# Fitting an antibody to a DUF2285 domain-containing protein

How do you cover exposed aliphatic and aromatic side chains while satisfying the charges and backbone groups around them? That is the problem posed by this largely acidic site on a DUF2285 domain-containing protein from Sphingomonadaceae.

Target: MTNLIDVPSEEGEVCDYDLNNLALYAALMDAADAGLSWQESARQILRLDEYDIISFDLYERHLQRARWIVGKGLQSALIAFSKKT

Starting antibody Fv: VH: EVQLQESGPSLVKPSQTLSLTCSVTGDSISSRIWSWIRKFPGNKLEYMGYIHPEGDTAYHPSLKSRISITRDTSKNQYYLQLNSVTTEDTATYYCARGVFYYWGQGTSVTVSS VL: DIVLTQSPATLSVTPGDSVSLSCRASQSVKRFLHWYQQKSHESPRLLIKYASERASGIPSRFSGSGSGTDFTLSINSVETEDFGMYFCQQLIYSSVTFGGGTKLEIK

Here is the predicted structure of the unmutated complex.
Amino acid sequence: MTNLIDVPSEEGEVCDYDLNNLALYAALMDAADAGLSWQESARQILRLDEYDIISFDLYERHLQRARWIVGKGLQSALIAFSKKT
Amino acid sequence: EVQLQESGPSLVKPSQTLSLTCSVTGDSISSRIWSWIRKFPGNKLEYMGYIHPEGDTAYHPSLKSRISITRDTSKNQYYLQLNSVTTEDTATYYCARGVFYYWGQGTSVTVSS
Amino acid sequence: DIVLTQSPATLSVTPGDSVSLSCRASQSVKRFLHWYQQKSHESPRLLIKYASERASGIPSRFSGSGSGTDFTLSINSVETEDFGMYFCQQLIYSSVTFGGGTKLEIK
């Protein structure tokens, strides 16, 4: 891990940030489905300090983005992935 | 609609404790992060601290020895206590939700003999 | 702590002018920077979140740009209701600080 986590787009098609973080998105969704707290997920998966004021917003933004990608954004993801490879 | 309203004394004497209340409507205080911010004369803003949904708090290091943020979920209110105030604590105090998308109207507090 | 330096301290303009307000951070804050407007006797109003995302209800004449250490708030065709104070705020991880503000005033 070379850089601090960034903030994903709220809108727009799948981008490089999303493609570079697909494993992280999958882990967040798996943890949420397994009932892990947002604090534990933020700390373990996003490597955030869960007591920082921004950490809950970053957790929610990443999880919402992840869920969009596997749902309504799936076509955007498939197009973006085909162009990268 | 989320609304926040600060209340408390407008005048406090030096060395006393400043106590403020933030009353919240339109949202539950146990589901979000809730903050206190103040604006000094001269328009300088200072973040003071917050209370987490789990009840834990975090404070600005310069205030850590004299600040306390607490809540009462049954009243949907959270509170600021600032001990041992001086004239340098004269400011407008704001409560805010989350990463500052919603602010209260502010309450002016003067610390004077 | 991360210091935010806003410039200029005061900006005098005529309605209809386009302006840019600067915020410089002492170290990288990535895109974790918000912009606020505060008019006299009012609460701060969130304009831009995360450097470039316009907050709900904010007119399209407001835009934000930058990342890392250098950030700009742009107002295209200033309106009379836009005069007041503008603050930047960083929220990277465990620290929260505000810039000293820029006063936008009528020329």

H: and L: mark the binder's heavy and light chains, and target residues have no prefix. Numbering is sequential along each chain, not by an antibody scheme. Every structure, gain, loss and tie here is computed rather than measured. Each step is compared with the reference, the best design so far.

## Step 1

In CDR-L3, L:Leu91 rests against Ile54, and L:Tyr93 against Leu4 and Leu48. Is phenylalanine in place of L:Leu91, with glycine in place of L:Tyr93, deleterious to binding?

Prediction: No, it is neutral, so the start remains the reference. Phenylalanine keeps the Ile54 contact while glycine only grazes the target, suggesting that the tyrosine ring is dispensable.

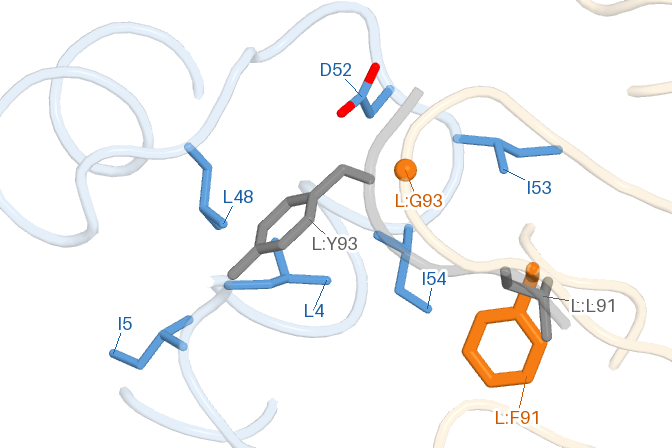
L:Leu91Phe and L:Tyr93Gly near Leu4, Leu48 and Ile54, with old side chains gray, new ones orange and target residues blue. Here and below, any dashes link polar atoms that lie close in one sampled model; the description keeps to bonds found in a majority of the models.

## Step 2

H:Asp56 hydrogen-bonds to Tyr51, while L:Arg31 forms a salt bridge with Asp6 and bonds to the Val7 backbone. Methionine in place of H:Asp56 and tryptophan in place of L:Arg31 would impair recognition: true?

Prediction: True, and the pair is dropped. No reliable pose emerges, so blaming the lost polar bonds is only a guess.

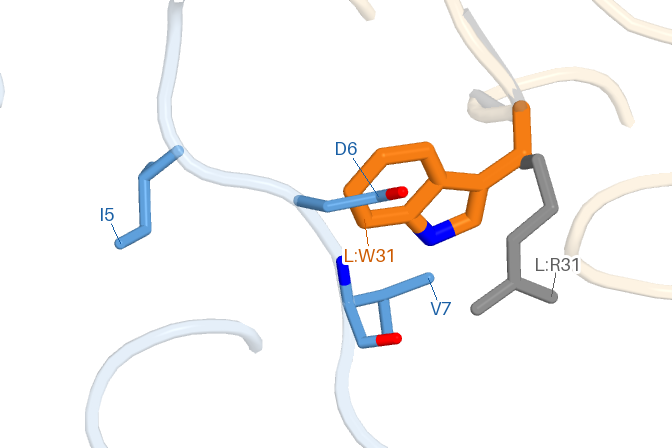
L:Arg31Trp, overlaid on the reference pose, beside Asp6 and Val7.

## Step 3

H:His52 touches Trp38 and Gln39; L:Tyr93 touches Leu4 and Leu48. Where does a variant stand with asparagine in place of H:His52 and arginine in place of L:Tyr93?

Prediction: Level with the reference, which stays. Both newcomers hardly reach the target, but H:Ile33 gains contact with Trp38 and Phe56, perhaps compensating.

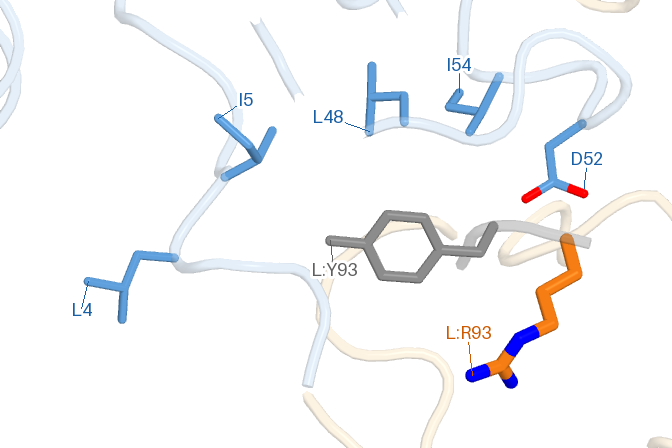
L:Tyr93Arg with Leu4, Leu48 and Asp52.

## Step 4

L:Arg31 pairs with Asp6, and framework residue L:Lys49 with Glu10. Do glutamine in place of L:Arg31 and serine in place of L:Lys49 push affinity up or down?

Prediction: Down, so neither is kept. The pose is uncertain, though removing two positive partners for the target's acids is a plausible cause.

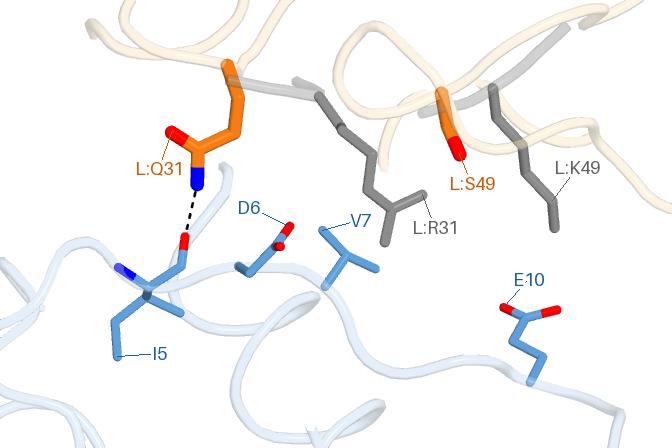
L:Arg31Gln and L:Lys49Ser with Asp6, Val7 and Glu10.

## Step 5

H:Ser35 grazes Ile53, and L:Arg31 bonds to Asp6 and Val7. Is isoleucine in place of H:Ser35, with methionine in place of L:Arg31, deleterious?

Prediction: No, it is neutral, and the reference stands. Methionine lies against Asp6 and Val7 without the polar bonds. Ile53 gains H:Ile35 and L:Val96 as neighbors but loses H:Ile33, so gains and losses may cancel.

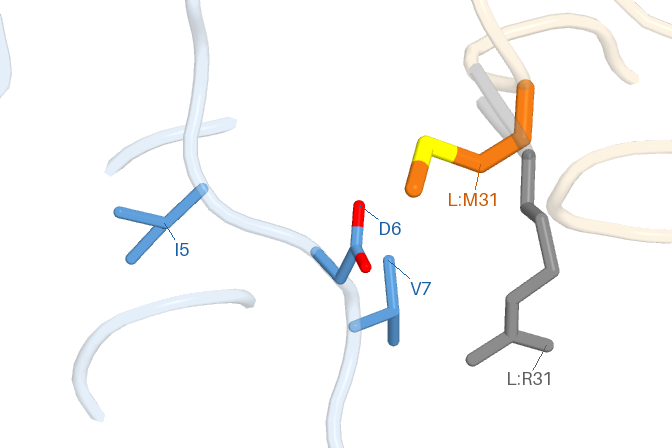
L:Arg31Met with Asp6 and Val7.

## Step 6

H:Tyr101 brushes Asp57, and L:Lys30 hydrogen-bonds to the Leu4 backbone. Phenylalanine in place of H:Tyr101 and asparagine in place of L:Lys30 would impair recognition: true?

Prediction: Not true; recognition stays steady and the reference is unchanged. Neither new residue holds a contact, suggesting that the old ones contribute little.

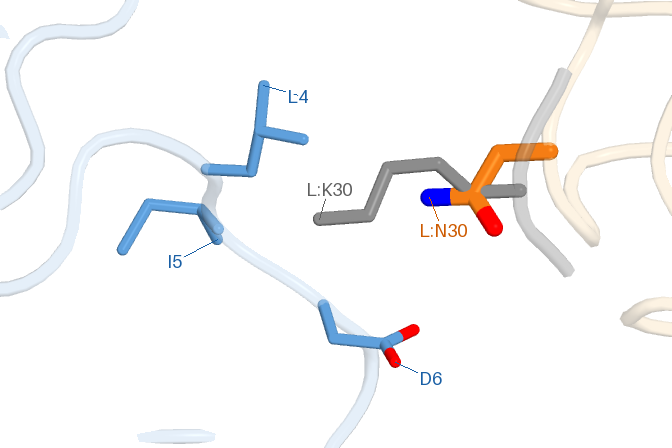
L:Lys30Asn with Leu4, Ile5 and Asp6.

## Step 7

H:Ile33 and H:Val99 both touch Ile53, and the latter also meets Ile54 and Asp57. Where do valine in place of H:Ile33 and isoleucine in place of H:Val99 leave the design?

Prediction: Behind the reference, which stays. The fit around Ile53 may be sensitive to shape, but there is no dependable pose to show it.

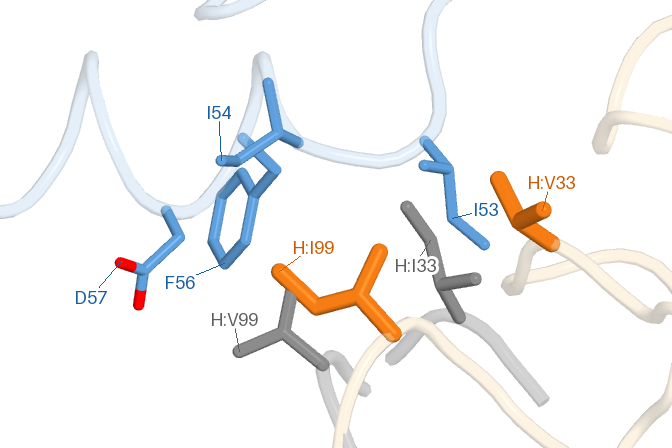
H:Ile33Val and H:Val99Ile with Ile53, Ile54 and Asp57.

## Step 8

In CDR-H2, H:Asp56 bonds to Tyr51, while H:Ala58 has no lasting contact. Which way do glycine in place of H:Asp56 and valine in place of H:Ala58 push affinity?

Prediction: Up, making this the new reference. Glycine lets go of Tyr51, valine settles against it, and H:Tyr50 gains a hydrogen bond to the Ile53 backbone. Nonpolar cover may suit the Tyr51 ring, although neither substitution can be credited alone.

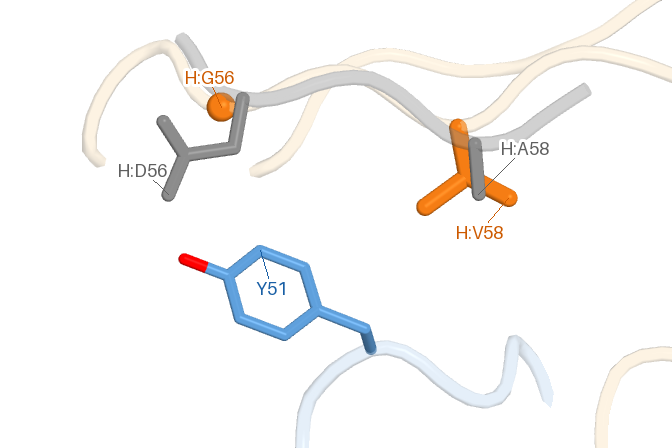
H:Asp56Gly and H:Ala58Val with Tyr51.

## Step 9

H:His52 now touches Trp38, Glu50 and Tyr51 and bonds to the Glu50 backbone; H:Glu54 bonds to Gln39. Is glutamine in place of H:His52, with aspartate in place of H:Glu54, deleterious?

Prediction: Yes, and both are discarded. Each bonds to Gln39, but position 52 leaves Glu50 and Tyr51, and L:Arg31 loses its Val7 bond. Those losses probably outweigh the extra bond.

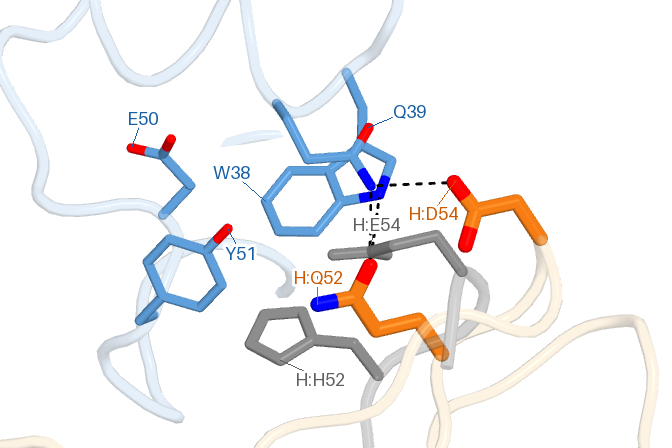
H:His52Gln and H:Glu54Asp with Trp38, Gln39, Glu50 and Tyr51.

## Step 10

H:Val58 covers Tyr51, and the L:Ser94 backbone bonds to Asp52. Tryptophan in place of H:Val58 and glutamine in place of L:Ser94 would impair recognition: true?

Prediction: True, so the reference holds. Glutamine adds a bond to Asp49, but tryptophan finds no stable contact and H:Val99 loses Ile54 and Asp57. The indole may be too bulky beside Tyr51.

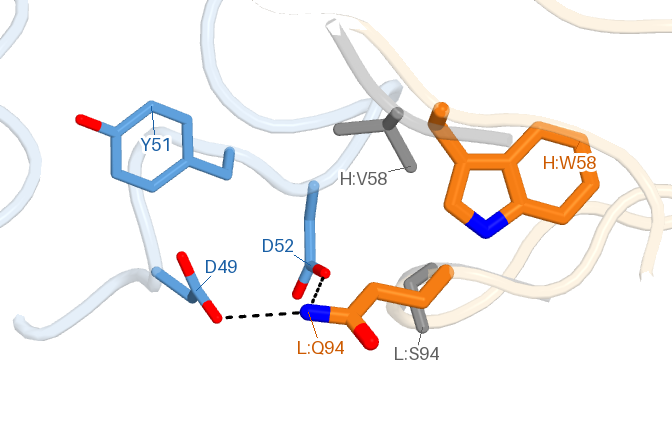
H:Val58Trp and L:Ser94Gln with Asp49, Tyr51 and Asp52.

## Step 11

L:Arg31 holds Asp6 and Val7, and L:Ser94 sits against Asp52. Where does a variant stand with lysine in place of L:Arg31 and arginine in place of L:Ser94?

Prediction: Level with the reference, and not adopted. Lysine keeps the charge yet loses both bonds, while the new arginine forms salt bridges with Asp49 and Asp52. One acidic patch seems traded for another.

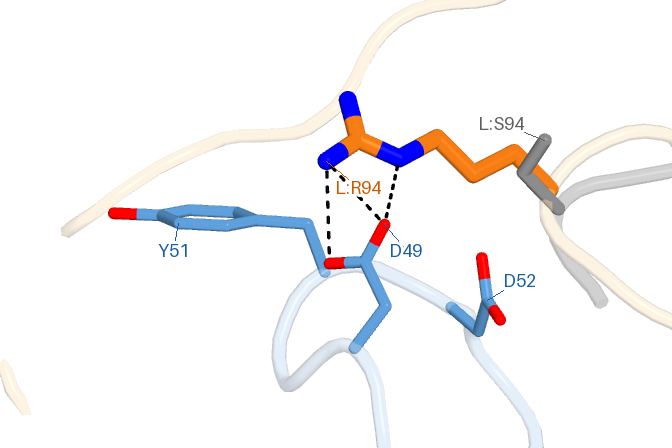
L:Ser94Arg with Asp49, Tyr51 and Asp52.

## Step 12

H:Val58 meets Tyr51, and L:Arg31 meets Asp6 and Val7. Do aspartate in place of H:Val58 and serine in place of L:Arg31 raise or lower affinity?

Prediction: They lower it and are set aside. Aspartate leaves Tyr51, serine scarcely reaches Asp6, and H:Tyr50 loses its Ile53 backbone bond. Giving up nonpolar cover and polar bonds together is the likely cost.

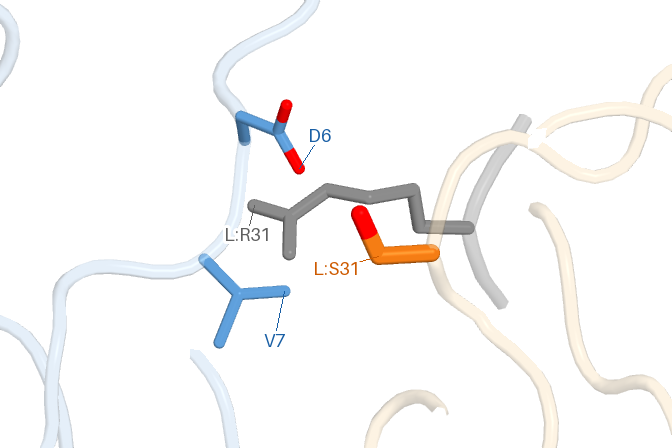
L:Arg31Ser with Asp6 and Val7.

## Step 13

In CDR-L2, L:Glu53 pairs with Arg61 but lies near the like-charged Glu10; H:Val58 touches Tyr51. Is glutamine in place of L:Glu53, with tryptophan in place of H:Val58, deleterious?

Prediction: Yes, severely, and the reference stays. No trustworthy pose results. This tryptophan accompanies a smaller loss in step 10, hinting that the Arg61 salt bridge matters, though the partner substitution there clouds the comparison.

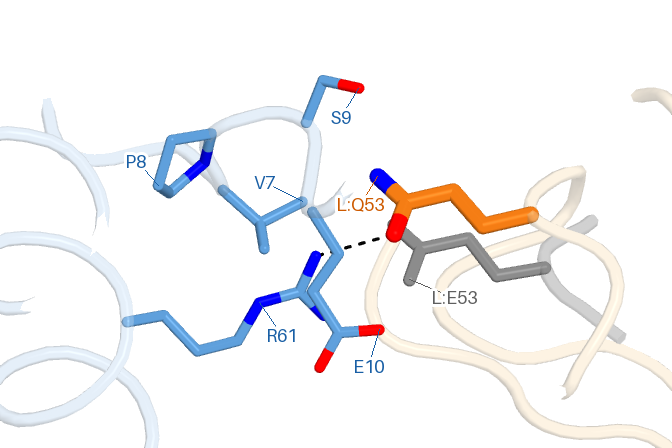
L:Glu53Gln with Glu10 and Arg61.

## Step 14

H:Ile33 in CDR-H1 now only skims Ile53 and Phe56, and H:Gly98 in CDR-H3 skims Ile53. Phenylalanine in place of H:Ile33 and alanine in place of H:Gly98 would impair recognition: true?

Prediction: Not true; recognition improves, and both enter the reference. Phenylalanine contacts Trp38, Tyr51, Asp52, Ile53 and Phe56, while alanine meets Ile53. Filling this hydrophobic space apparently outweighs losses that include the salt bridge from H:Arg32 to Glu60.

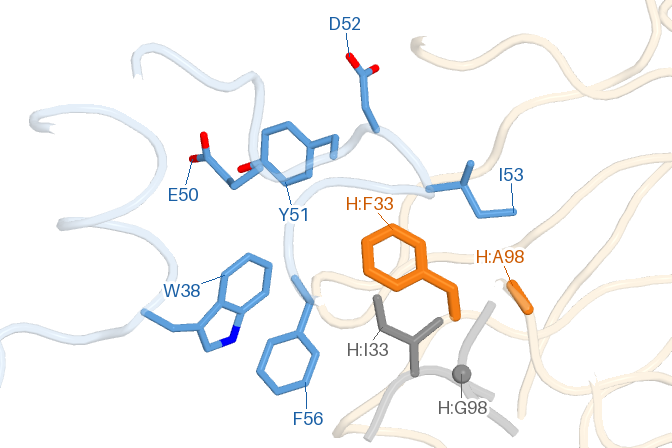
H:Ile33Phe and H:Gly98Ala with Trp38, Tyr51, Ile53 and Phe56.

## Step 15

H:His52 and H:Glu54 touch Tyr51, and the glutamate bonds to Gln39. Where do isoleucine in place of H:His52 and serine in place of H:Glu54 leave the design?

Prediction: Ahead of the reference, which it replaces. Isoleucine lies against Glu50 and Tyr51, serine makes little contact, H:Pro53 meets Trp38, and H:Arg32 regains Glu60. Closer packing may help, as may removing a negative charge near Glu50.

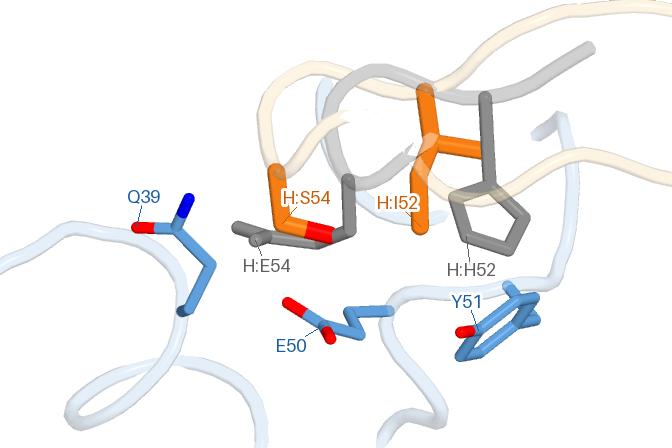
H:His52Ile and H:Glu54Ser with Gln39, Glu50 and Tyr51.

## Step 16

H:Tyr50 touches Tyr51 and Ile53 and bonds to both backbones; H:Tyr101 has no stable contact. Do proline in place of H:Tyr50 and valine in place of H:Tyr101 push affinity up or down?

Prediction: Sharply down, so neither is kept. Neither new residue engages the target. Proline lacks tyrosine's aromatic ring and hydroxyl, making it the likelier cause, though it is not tested alone.

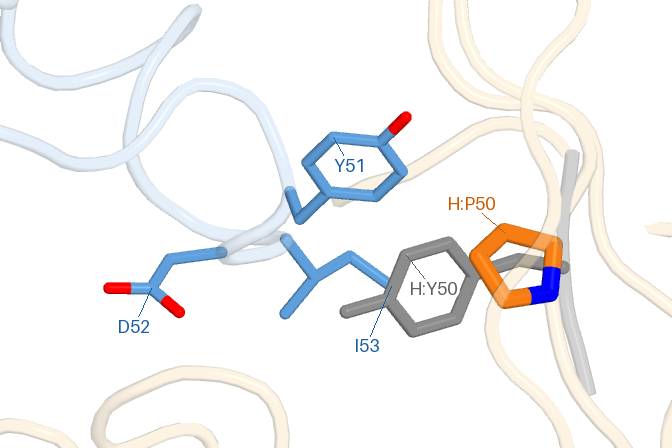
H:Tyr50Pro with Tyr51, Asp52 and Ile53.

## What the predictions favor

The best design comes from step 15 and also carries the substitutions of steps 8 and 14. It is predicted to bind far better than the start, with moderate confidence in the modelled interface.

Final design: VH: EVQLQESGPSLVKPSQTLSLTCSVTGDSISSRFWSWIRKFPGNKLEYMGYIIPSGGTVYHPSLKSRISITRDTSKNQYYLQLNSVTTEDTATYYCARAVFYYWGQGTSVTVSS VL: DIVLTQSPATLSVTPGDSVSLSCRASQSVKRFLHWYQQKSHESPRLLIKYASERASGIPSRFSGSGSGTDFTLSINSVETEDFGMYFCQQLIYSSVTFGGGTKLEIK

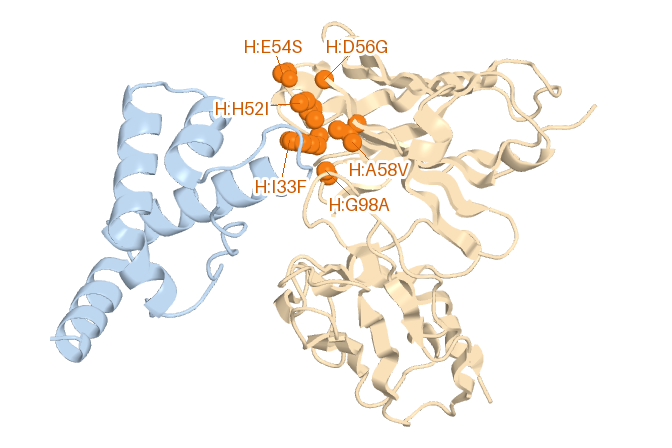
The final complex, with the target pale blue, the binder pale orange and the changed side chains as orange spheres.

The predictions favor close nonpolar cover of Ile53, Tyr51, Trp38 and Phe56. That means aromatic rings at H:33 and H:100, small aliphatic groups at H:98 and H:99, and branched ones at H:52 and H:58, beside small neutral residues at H:54 and H:56. H:Tyr50 adds both packing and backbone hydrogen bonds. Because substitutions come in pairs, these individual roles are inferences.

Around that center, the predictions favor keeping complementary charges: L:Arg31 for Asp6, L:Lys49 for Glu10, L:Glu53 for Arg61 and H:Arg32 for Glu60. L:30 and L:93 appear tolerant, and L:31 accepts methionine or lysine when contacts are added elsewhere. The predictions argue against tryptophan or aspartate at H:58, proline at H:50, and removing two salt bridges with nothing in return.